The target was an XVIPCD domain-containing protein from Xanthomonas albilineans, possibly a single domain of it: HPDHALNQSIRAQVERLHTRNGICPTNKTLDHLTASVALNARESGLARVDQLHFNADKSAILAERKSDGFDFLPRFSSTNIQQAMQTPPEQAYQQMAAETQRQADAQQMIQQQMAQSRQGPSQGR

The starting design was a 64-residue minibinder: MKKSSAEKFVEELDKLVKEQEEINLIIEQLAIEGGSDKELKLALKLKAITIYKYKEKVKKNIAN

Predicted starting complex, target first:
């Protein structure tokens, strides 16, 4: 899958988040949380995830893309843990692939508009 | 149907990001048009306030 590196990074971060909080996660938990966190990060437009947090009551995992010099504020996405455990990982990855395609299509449309602007307006007389 | 606290948190952060983007556009326009020192200082102060609000909200919503 083209998102393999992102998914591997998120899985390692999910595991570390749990062990830092004294929780030994099962492989089922890792599979479910990884897939939903990756989906929600992609839908929020995060190209990478630099750190995961639990929210205050530990009902959700917050994914953070840290500030990248030009952007002064970090960006976040949230994943409800109970919902993630009820969502098959394969379904979340399928939705993630669809979102990746939607973003690619939108970018292609922008590039086509930029190319037309550089050539000037085309009027069919 | 009630939004979770985590969803509200992200929505409030996204609003602050949009506010910062608007302030950045104002700062850029002042540089292009030659805005006064007072106008620029006010815009930078508003930007600092937005950053402060963002950081405080993050602190309150992440587990220790």
């Amino acid at each position: 899958h083209p998102d393999h590196a992102l998914n591997q990074s998120i899985r390692a971060q999910v595991e570390r988040l749990h062990t830092r909080n004294g929780i030994c996660p099962t492989n089922k938990t890792l599979d479910h949380l990884t897939a939903s966190v990756a989906l929600n990060a992609r839908e929020s437009g995060l190209a990478r995830v630099d750190q995961l947090h639990f929210n205050a009551d530990k009902s959700a995992i917050l994914a953070e893309r840290k500030s990248d010099g030009f952007d002064f504020l970090p960006r976040f996405s949230s994943t409800n843990i109970q919902q993630a455990m009820q969502t098959p990982p394969e379904q979340a990855y399928q939705q993630m692939a669809a979102e990746t395609q939607r973003q690619a299509d939108a970018q292609q449309m922008i590039q086509q508009q930029m190319a037309q602007s550089r050539q000037g307006p085309s009027q069919g007389r | 149907m009630k939004k979770s606290s985590a969803e509200k948190f992200v929505e409030e952060l996204d609003k602050l990001v949009k506010e910062q983007e608007e302030i950045n556009l104002i700062i850029e326009q002042l540089a292009i048009e030659g805005g006064s020192d007072k106008e620029l200082k006010l815009a930078l102060k508003l930007k600092a306030i937005t950053i402060y609000k963002y950081k405080e909200k993050v602190k309150k919503n992440i587990a220790n």

The site on the target comprised strand residues His53, Phe54, Ala60, Leu62 and Arg75 through Ser78, with loop residues Asn55 through Asp57 and Asp71 through Pro74. The binder met it with two helices and a short tail. Its Phe9, Val10, Leu13, Tyr54 and Val58 gathered around the target's Phe76, while its Asn61 and Ala63 formed backbone hydrogen bonds with the target's Ala56 and Phe54.

Every structure here was predicted, and the effect of each substitution was judged by calculation, with nothing measured. Each candidate was built on and compared with the baseline, the leading design at that point. Substituted residues are always the binder's, and the partners they touch are the target's.

The first candidate changed valine 10 to threonine, leucine 13 to isoleucine and valine 58 to proline. All three original residues lay against Phe76, and Val10 also met Ser77. The calculation strongly disfavored it. No reliable binding arrangement emerged, perhaps because proline disturbed the second helix or threonine made a greasy contact too polar.

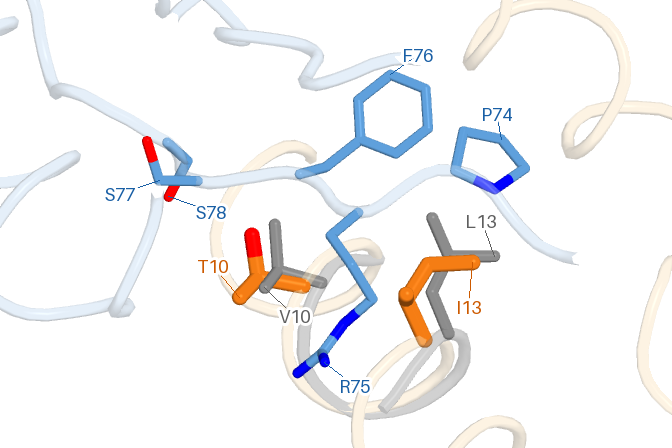
Valine 10 to threonine and leucine 13 to isoleucine, overlaid on the earlier pose near Phe76 and Ser77, with old side chains gray, new ones orange and target residues blue. In every panel, a dashed line is a polar contact in that particular model; the text goes by what most predictions agree on, which may be fewer bonds.

Next came leucine 13 to alanine and aspartate 14 to asparagine, altering a contact with Phe76 and a salt bridge to Arg75. This candidate was more likely to bind, by the model, and became the baseline. Ala13 had no consistent partner, and Asn14 only grazed Arg75 and Phe76. Elsewhere in the binder, Val10 reached Ser78 and Gln20 hydrogen-bonded to the Asp71 backbone, while Tyr54 left Phe76. Less bulk may have let the first helix settle differently.

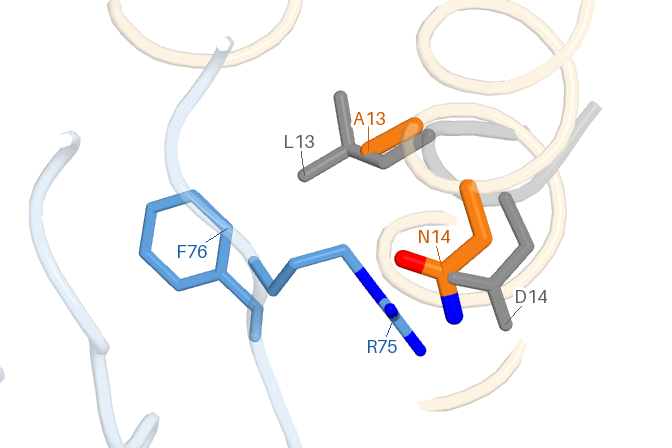
Leucine 13 to alanine and aspartate 14 to asparagine, beside the target's Arg75 and Phe76.

The third candidate took alanine 6 to leucine and asparagine 14 to phenylalanine. Ala6 had sat at the fringe of Asn55, Ala60, Leu62 and Ser78, and Asn14 at that of Arg75 and Phe76. Binding became far less likely, by the model, which could not place the binder with confidence. These light contacts may have left little room for larger groups.

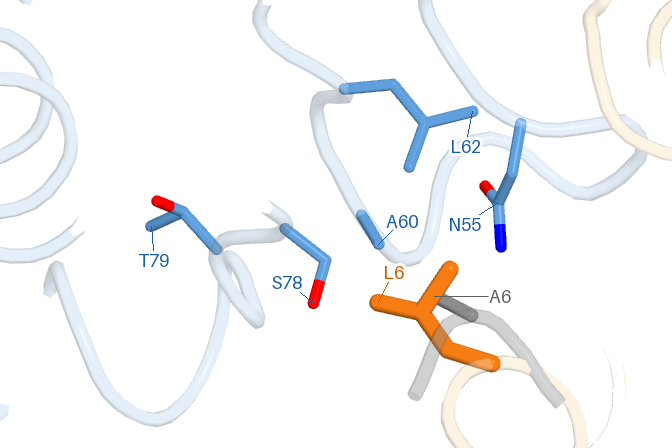
Alanine 6 to leucine, among the target's Asn55, Ala60, Leu62 and Ser78.

Valine 10 to asparagine, lysine 47 to methionine and tyrosine 54 to tryptophan followed. Val10 had covered Phe76 through Ser78, Lys47 had paired with Asp71, and Tyr54 had rested on Leu73 and Pro74, hydrogen-bonding to the latter's backbone. The set was heavily disfavored by the calculation and gave no dependable complex. Losing the nonpolar contact, the charge or the hydroxyl could each have contributed.

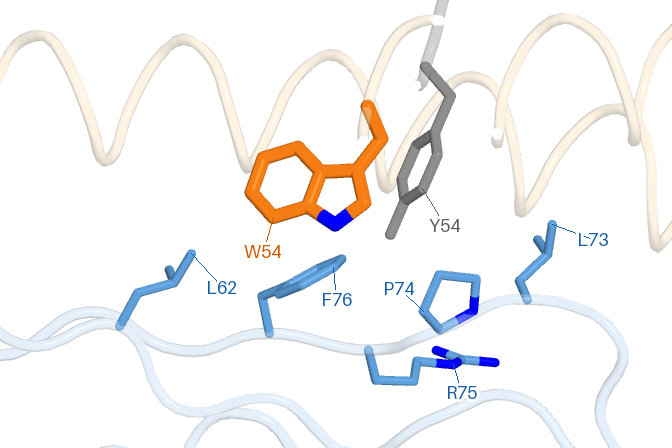
Tyrosine 54 to tryptophan, near the target's Leu73, Pro74 and Phe76.

Another candidate paired alanine 6 to asparagine, at the edge of Asn55, Ala60, Leu62 and Ser78, with glutamine 20 to tryptophan. Gln20 had touched Leu73 and bonded to the Asp71 backbone. The model rated binding much less likely and left the placement uncertain. Both replacements were bulkier, and an indole may have been unable to reproduce the amide's hydrogen bond.

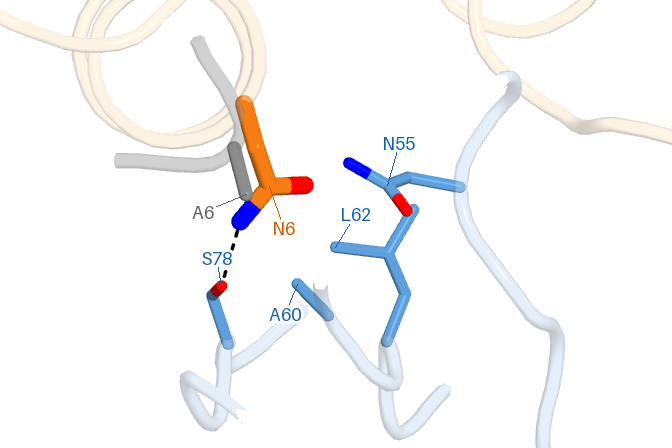
Alanine 6 to asparagine, with the target's Asn55, Ala60, Leu62 and Ser78.

Glutamate 7 to glutamine came with isoleucine 62 to valine. Glu7 had skimmed Ser78, and the tail's Ile62 had leaned on His53 and Phe76. The calculation was essentially indifferent, so the baseline stayed. Gln7 remained peripheral, Val62 kept both partners and added the target's Leu62, and the binder's Glu21 gained a salt bridge to Arg75. These conservative changes apparently preserved what mattered.

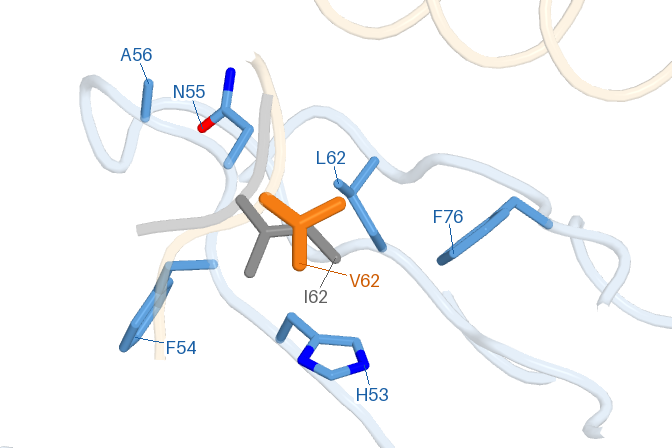
Isoleucine 62 to valine, near the target's His53, Leu62 and Phe76.

The seventh candidate changed phenylalanine 9 to methionine and asparagine 14 to threonine. Phe9 had nestled against Leu62 and Phe76, while Asn14 had brushed Arg75 and Phe76. It was far less likely to bind, by the model. Met9 kept the same partners and Thr14 grazed only Arg75. The binder's Tyr54 regained Phe76, but its Gln20 lost the bond to Asp71. A flexible methionine may have filled the space less well than a ring, though threonine could share responsibility.

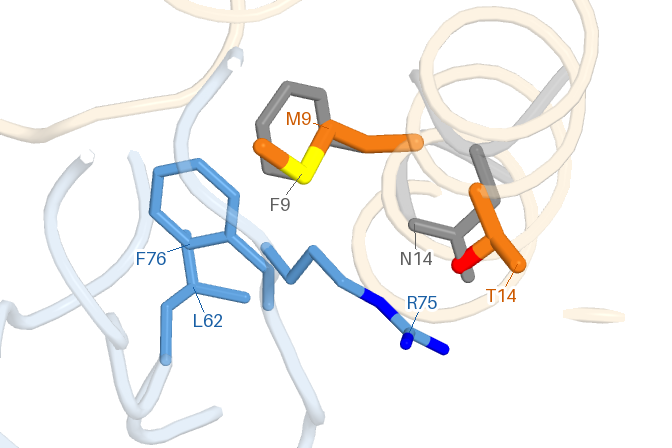
Phenylalanine 9 to methionine and asparagine 14 to threonine, facing the target's Leu62, Arg75 and Phe76.

Alanine 6 to tryptophan, valine 10 to glutamate and valine 58 to methionine were then combined. Ala6 had bordered Asn55, Ala60, Leu62 and Ser78, both valines had touched Phe76, and Val10 also Ser77 and Ser78. The calculation disfavored this by a wide margin. Trp6 pressed against Asn55, Ala60 and Leu62, both it and Glu10 hydrogen-bonded to Ser78, and Met58 met Leu62 and Phe76. However, the binder moved, taking positions 9 and 10 off Phe76 and breaking Gln20's bond to Asp71. The new contacts seemed to come at the expense of more useful ones.

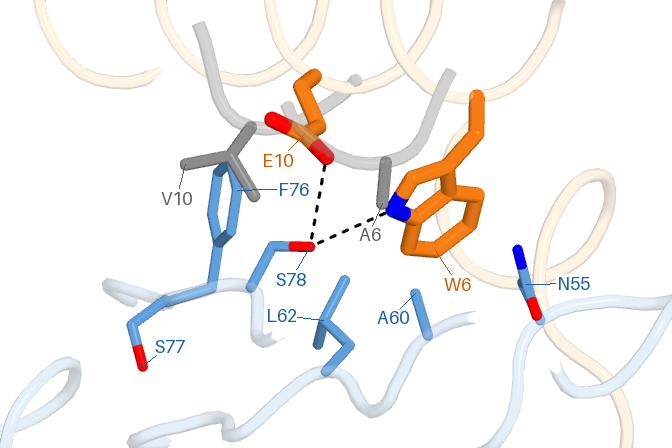
Alanine 6 to tryptophan and valine 10 to glutamate, near the target's Asn55, Leu62, Phe76 and Ser78.

The ninth candidate carried phenylalanine 9 to glutamine and isoleucine 62 to lysine. Both old residues had touched Phe76, with Phe9 also on the target's Leu62 and Ile62 on His53. By the model it was much less likely to bind, and no convincing complex formed. Polar groups probably suited this largely hydrophobic surface poorly.

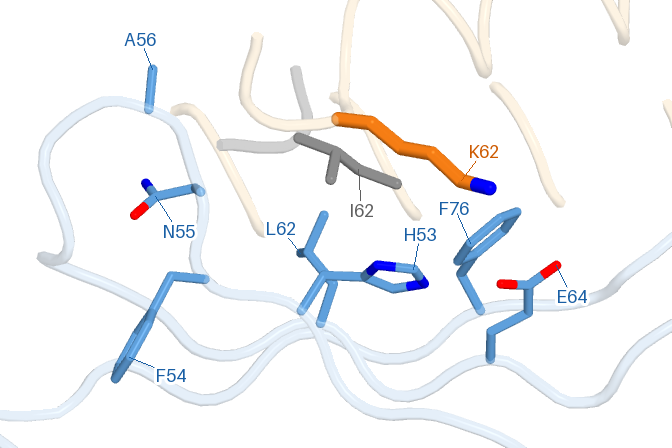
Isoleucine 62 to lysine, beside the target's His53, Leu62 and Phe76.

Valine 10 to leucine and isoleucine 62 to proline altered the contacts with Phe76 through Ser78 and with His53 and Phe76, respectively. The pair was sharply disfavored by the calculation, with no trustworthy placement. Both positions stayed nonpolar, so leucine's longer reach or proline's constraint on the tail was a plausible cause.

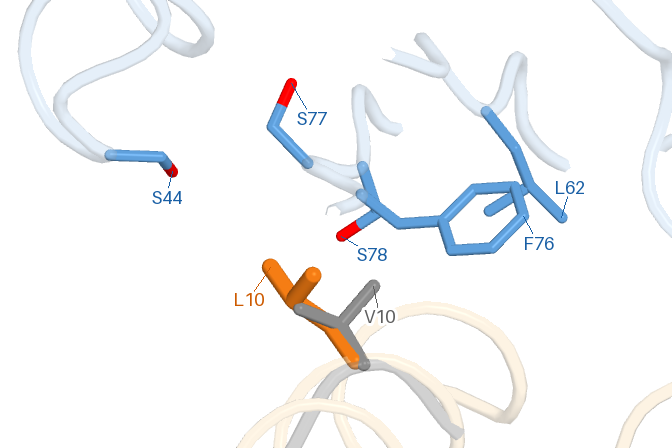
Valine 10 to leucine, overlaid on the earlier pose near the target's Phe76, Ser77 and Ser78.

Alanine 6 to leucine returned, this time with phenylalanine 9 to leucine. Ala6 had lain loosely by Asn55, Ala60, Leu62 and Ser78, and Phe9 against Leu62 and Phe76. Binding was far less likely, by the model, and the arrangement was unresolved. Crowding at position 6, loss of the ring at 9, or both might explain it.

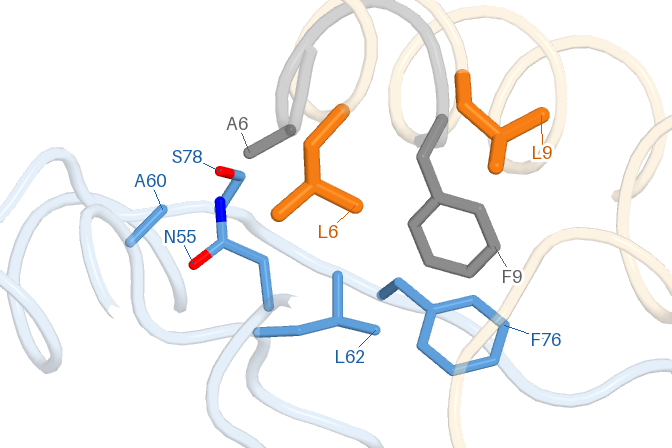
Alanine 6 to leucine and phenylalanine 9 to leucine, near the target's Ala60, Leu62, Phe76 and Ser78.

The twelfth candidate changed valine 17 to alanine, lysine 18 to serine and isoleucine 62 to valine. Val17 had touched Leu73 and Arg75, Lys18 had no regular partner, and Ile62 had met His53 and Phe76. The calculation favored it, and all three substitutions entered the baseline. Ala17 kept Arg75, Ser18 hydrogen-bonded to it, and Val62 lay against His53 and the target's Leu62. The binder's Asn14 now rested on Arg75, bonding to it through its own backbone and also to the backbone of Phe76. Less bulk and the removal of a nearby positive charge may have accommodated the arginine. Since Val62 had appeared in a neutral candidate, positions 17 and 18 were the likelier contributors, though neither was isolated.

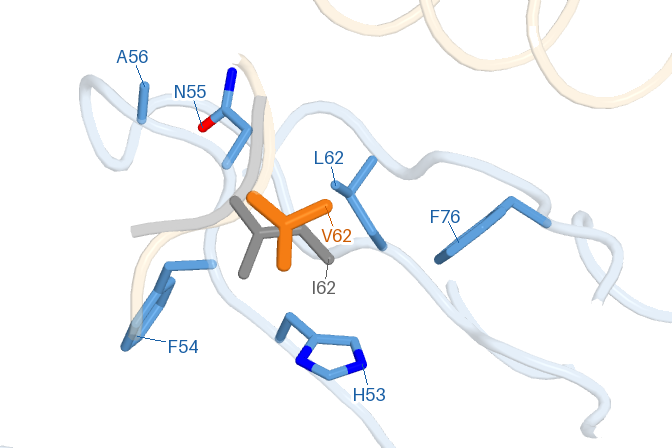
Isoleucine 62 to valine, with the target's His53, Phe54, Leu62 and Phe76.

Alanine 17 to valine, glutamate 21 to phenylalanine and tyrosine 54 to phenylalanine came next. Ala17 had touched Arg75, Glu21 had met Phe72 and paired with Arg75, and Tyr54 had covered Leu73 and Pro74, bonding to the Pro74 backbone. This candidate was less likely to bind, by the model. Val17 regained Leu73, Phe21 found no lasting partner, and the binder's Phe54 added Phe76 but lacked the hydrogen bond. Its Asn14 and Ser18 also lost their hold on Arg75. Extra nonpolar contact apparently did not repay the lost polar interactions.

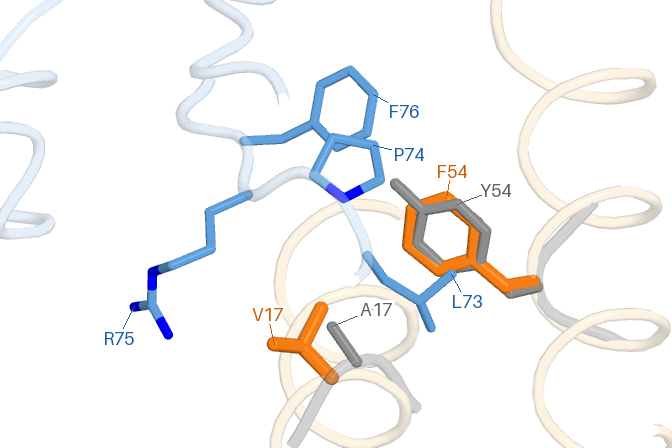
Tyrosine 54 to phenylalanine and alanine 17 to valine, along the target's Leu73 through Phe76.

Another candidate combined phenylalanine 9 to leucine, valine 10 to threonine and alanine 13 to phenylalanine. All three had neighbored Phe76, Ala13 only faintly, with Phe9 also on Leu62 and Val10 on Ser77 and Ser78. The calculation weighed heavily against it. Leu9 merely grazed Leu62, Thr10 kept valine's partners, and Phe13 met Phe76. The binder's Val58 left Phe76, and its Tyr54 traded the Pro74 bond for contact with that ring. An aromatic group at 13 seemed unable to replace the one at 9.

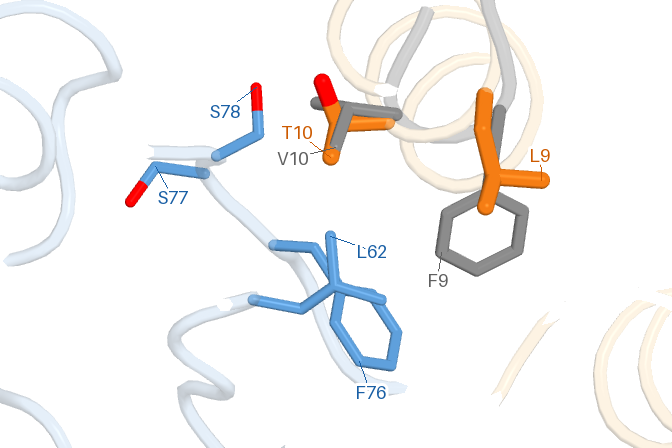
Valine 10 to threonine and phenylalanine 9 to leucine, near the target's Leu62 and Phe76 through Ser78.

Lysine 47 to tyrosine, lysine 60 to proline and alanine 63 to valine were tried together. Lys47 had formed a salt bridge with Asp71, Lys60 had brushed Ala56, and Ala63 had lain against the target's Phe54, bonded backbone to backbone. The model found binding much less likely. Val63 kept those interactions and added Ala56, Pro60 had no stable partner, and Tyr47 met Phe72. The salt bridge vanished, as did the bonds from the binder's Gln20 and Asn24 to the Asp71 backbone. Releasing that loop may have been costly, as may a proline in the helix.

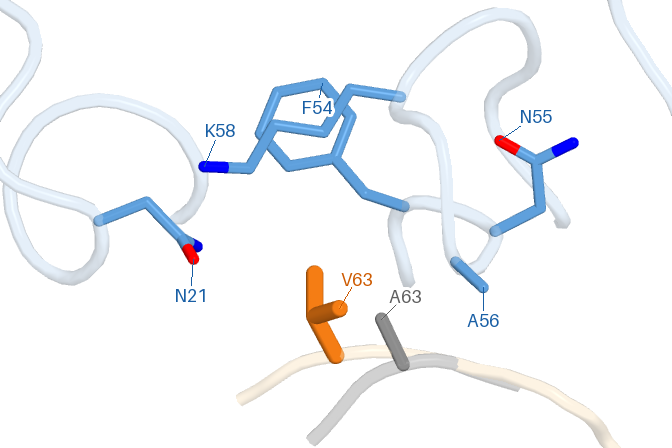
Alanine 63 to valine, beside the target's Phe54, Asn55 and Ala56.

Valine 10 to isoleucine, alanine 17 to phenylalanine and valine 58 to proline altered contacts with Phe76 through Ser78, Arg75 and Phe76, respectively. The combination was strongly disfavored by the calculation and yielded no credible complex. Crowding along the first helix or distortion of the second could have been responsible.

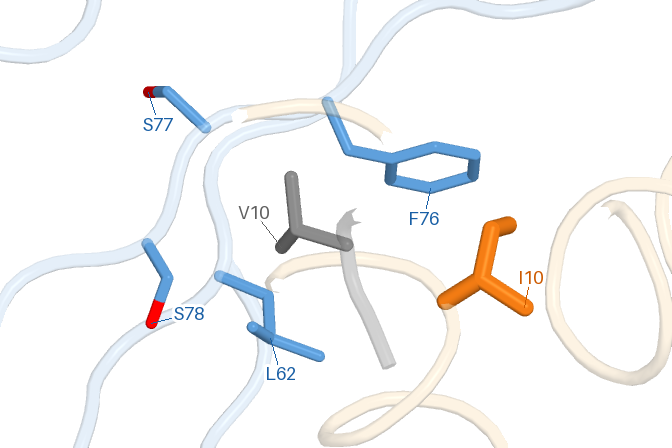
Valine 10 to isoleucine, near the target's Leu62 and Phe76 through Ser78.

Serine 18 to asparagine was paired with asparagine 61 to tyrosine. Ser18 had hydrogen-bonded to Arg75, and Asn61 had shared a backbone bond with Ala56. Binding was less likely, by the model. Asn18 kept the arginine bond, while Tyr61 bonded to Asn55 and lay against it and Leu62. The Ala56 bond disappeared, and the binder's Val62 and Ala63 lost side-chain contact with the target's Leu62 and Phe54, suggesting that the ring displaced the tail.

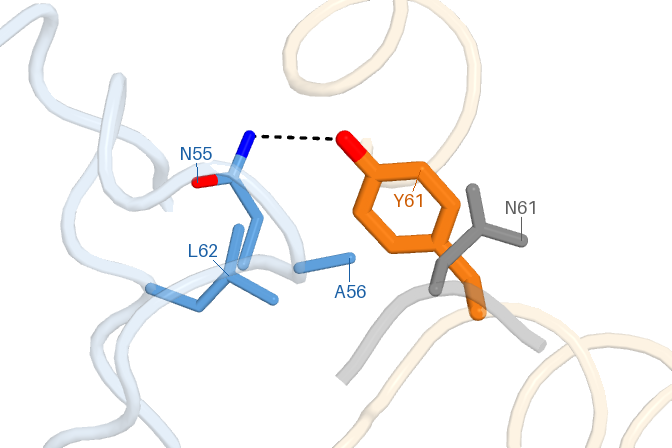
Asparagine 61 to tyrosine, near the target's Asn55, Ala56 and Leu62.

The best design overall was the twelfth candidate: MKKSSAEKFVEEANKLASEQEEINLIIEQLAIEGGSDKELKLALKLKAITIYKYKEKVKKNVAN

It carried leucine 13 to alanine, aspartate 14 to asparagine, valine 17 to alanine, lysine 18 to serine and isoleucine 62 to valine. By the model, it was far more likely to bind than the starting design, and its interface was predicted with confidence.

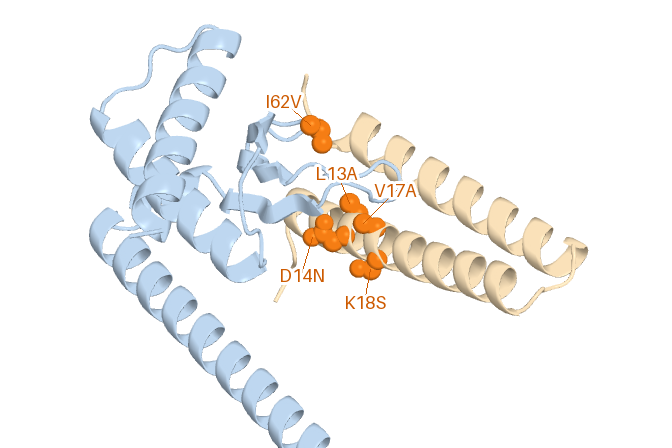
The whole final complex, with the target pale blue, the binder pale orange and side chains that differ from the start as orange spheres.

Because substitutions always came in groups, the preferences at single positions remained inferences. The predictions favored a closely fitted hydrophobic patch over the target's Phe76 and Leu62, built from phenylalanine at binder position 9 and valines at 10 and 58, with valine or isoleucine at 62 beside His53. They favored alanine at 6, 13 and 17, and Asn14, Ser18 and Glu21 as polar partners for the target's Arg75. Along the target's Asp71 to Pro74 loop, they favored keeping the binder's Gln20, Asn24, Lys47 and the hydroxyl of Tyr54, with Ile51 against Leu73. At the other end, they favored Asn61 and Ala63 bonding backbone to backbone with the target's Ala56 and Phe54. The calculation disfavored candidates that enlarged the small residues, put polar groups into the hydrophobic patch, introduced proline into the second helix or tail, or traded the polar contacts for greasy ones.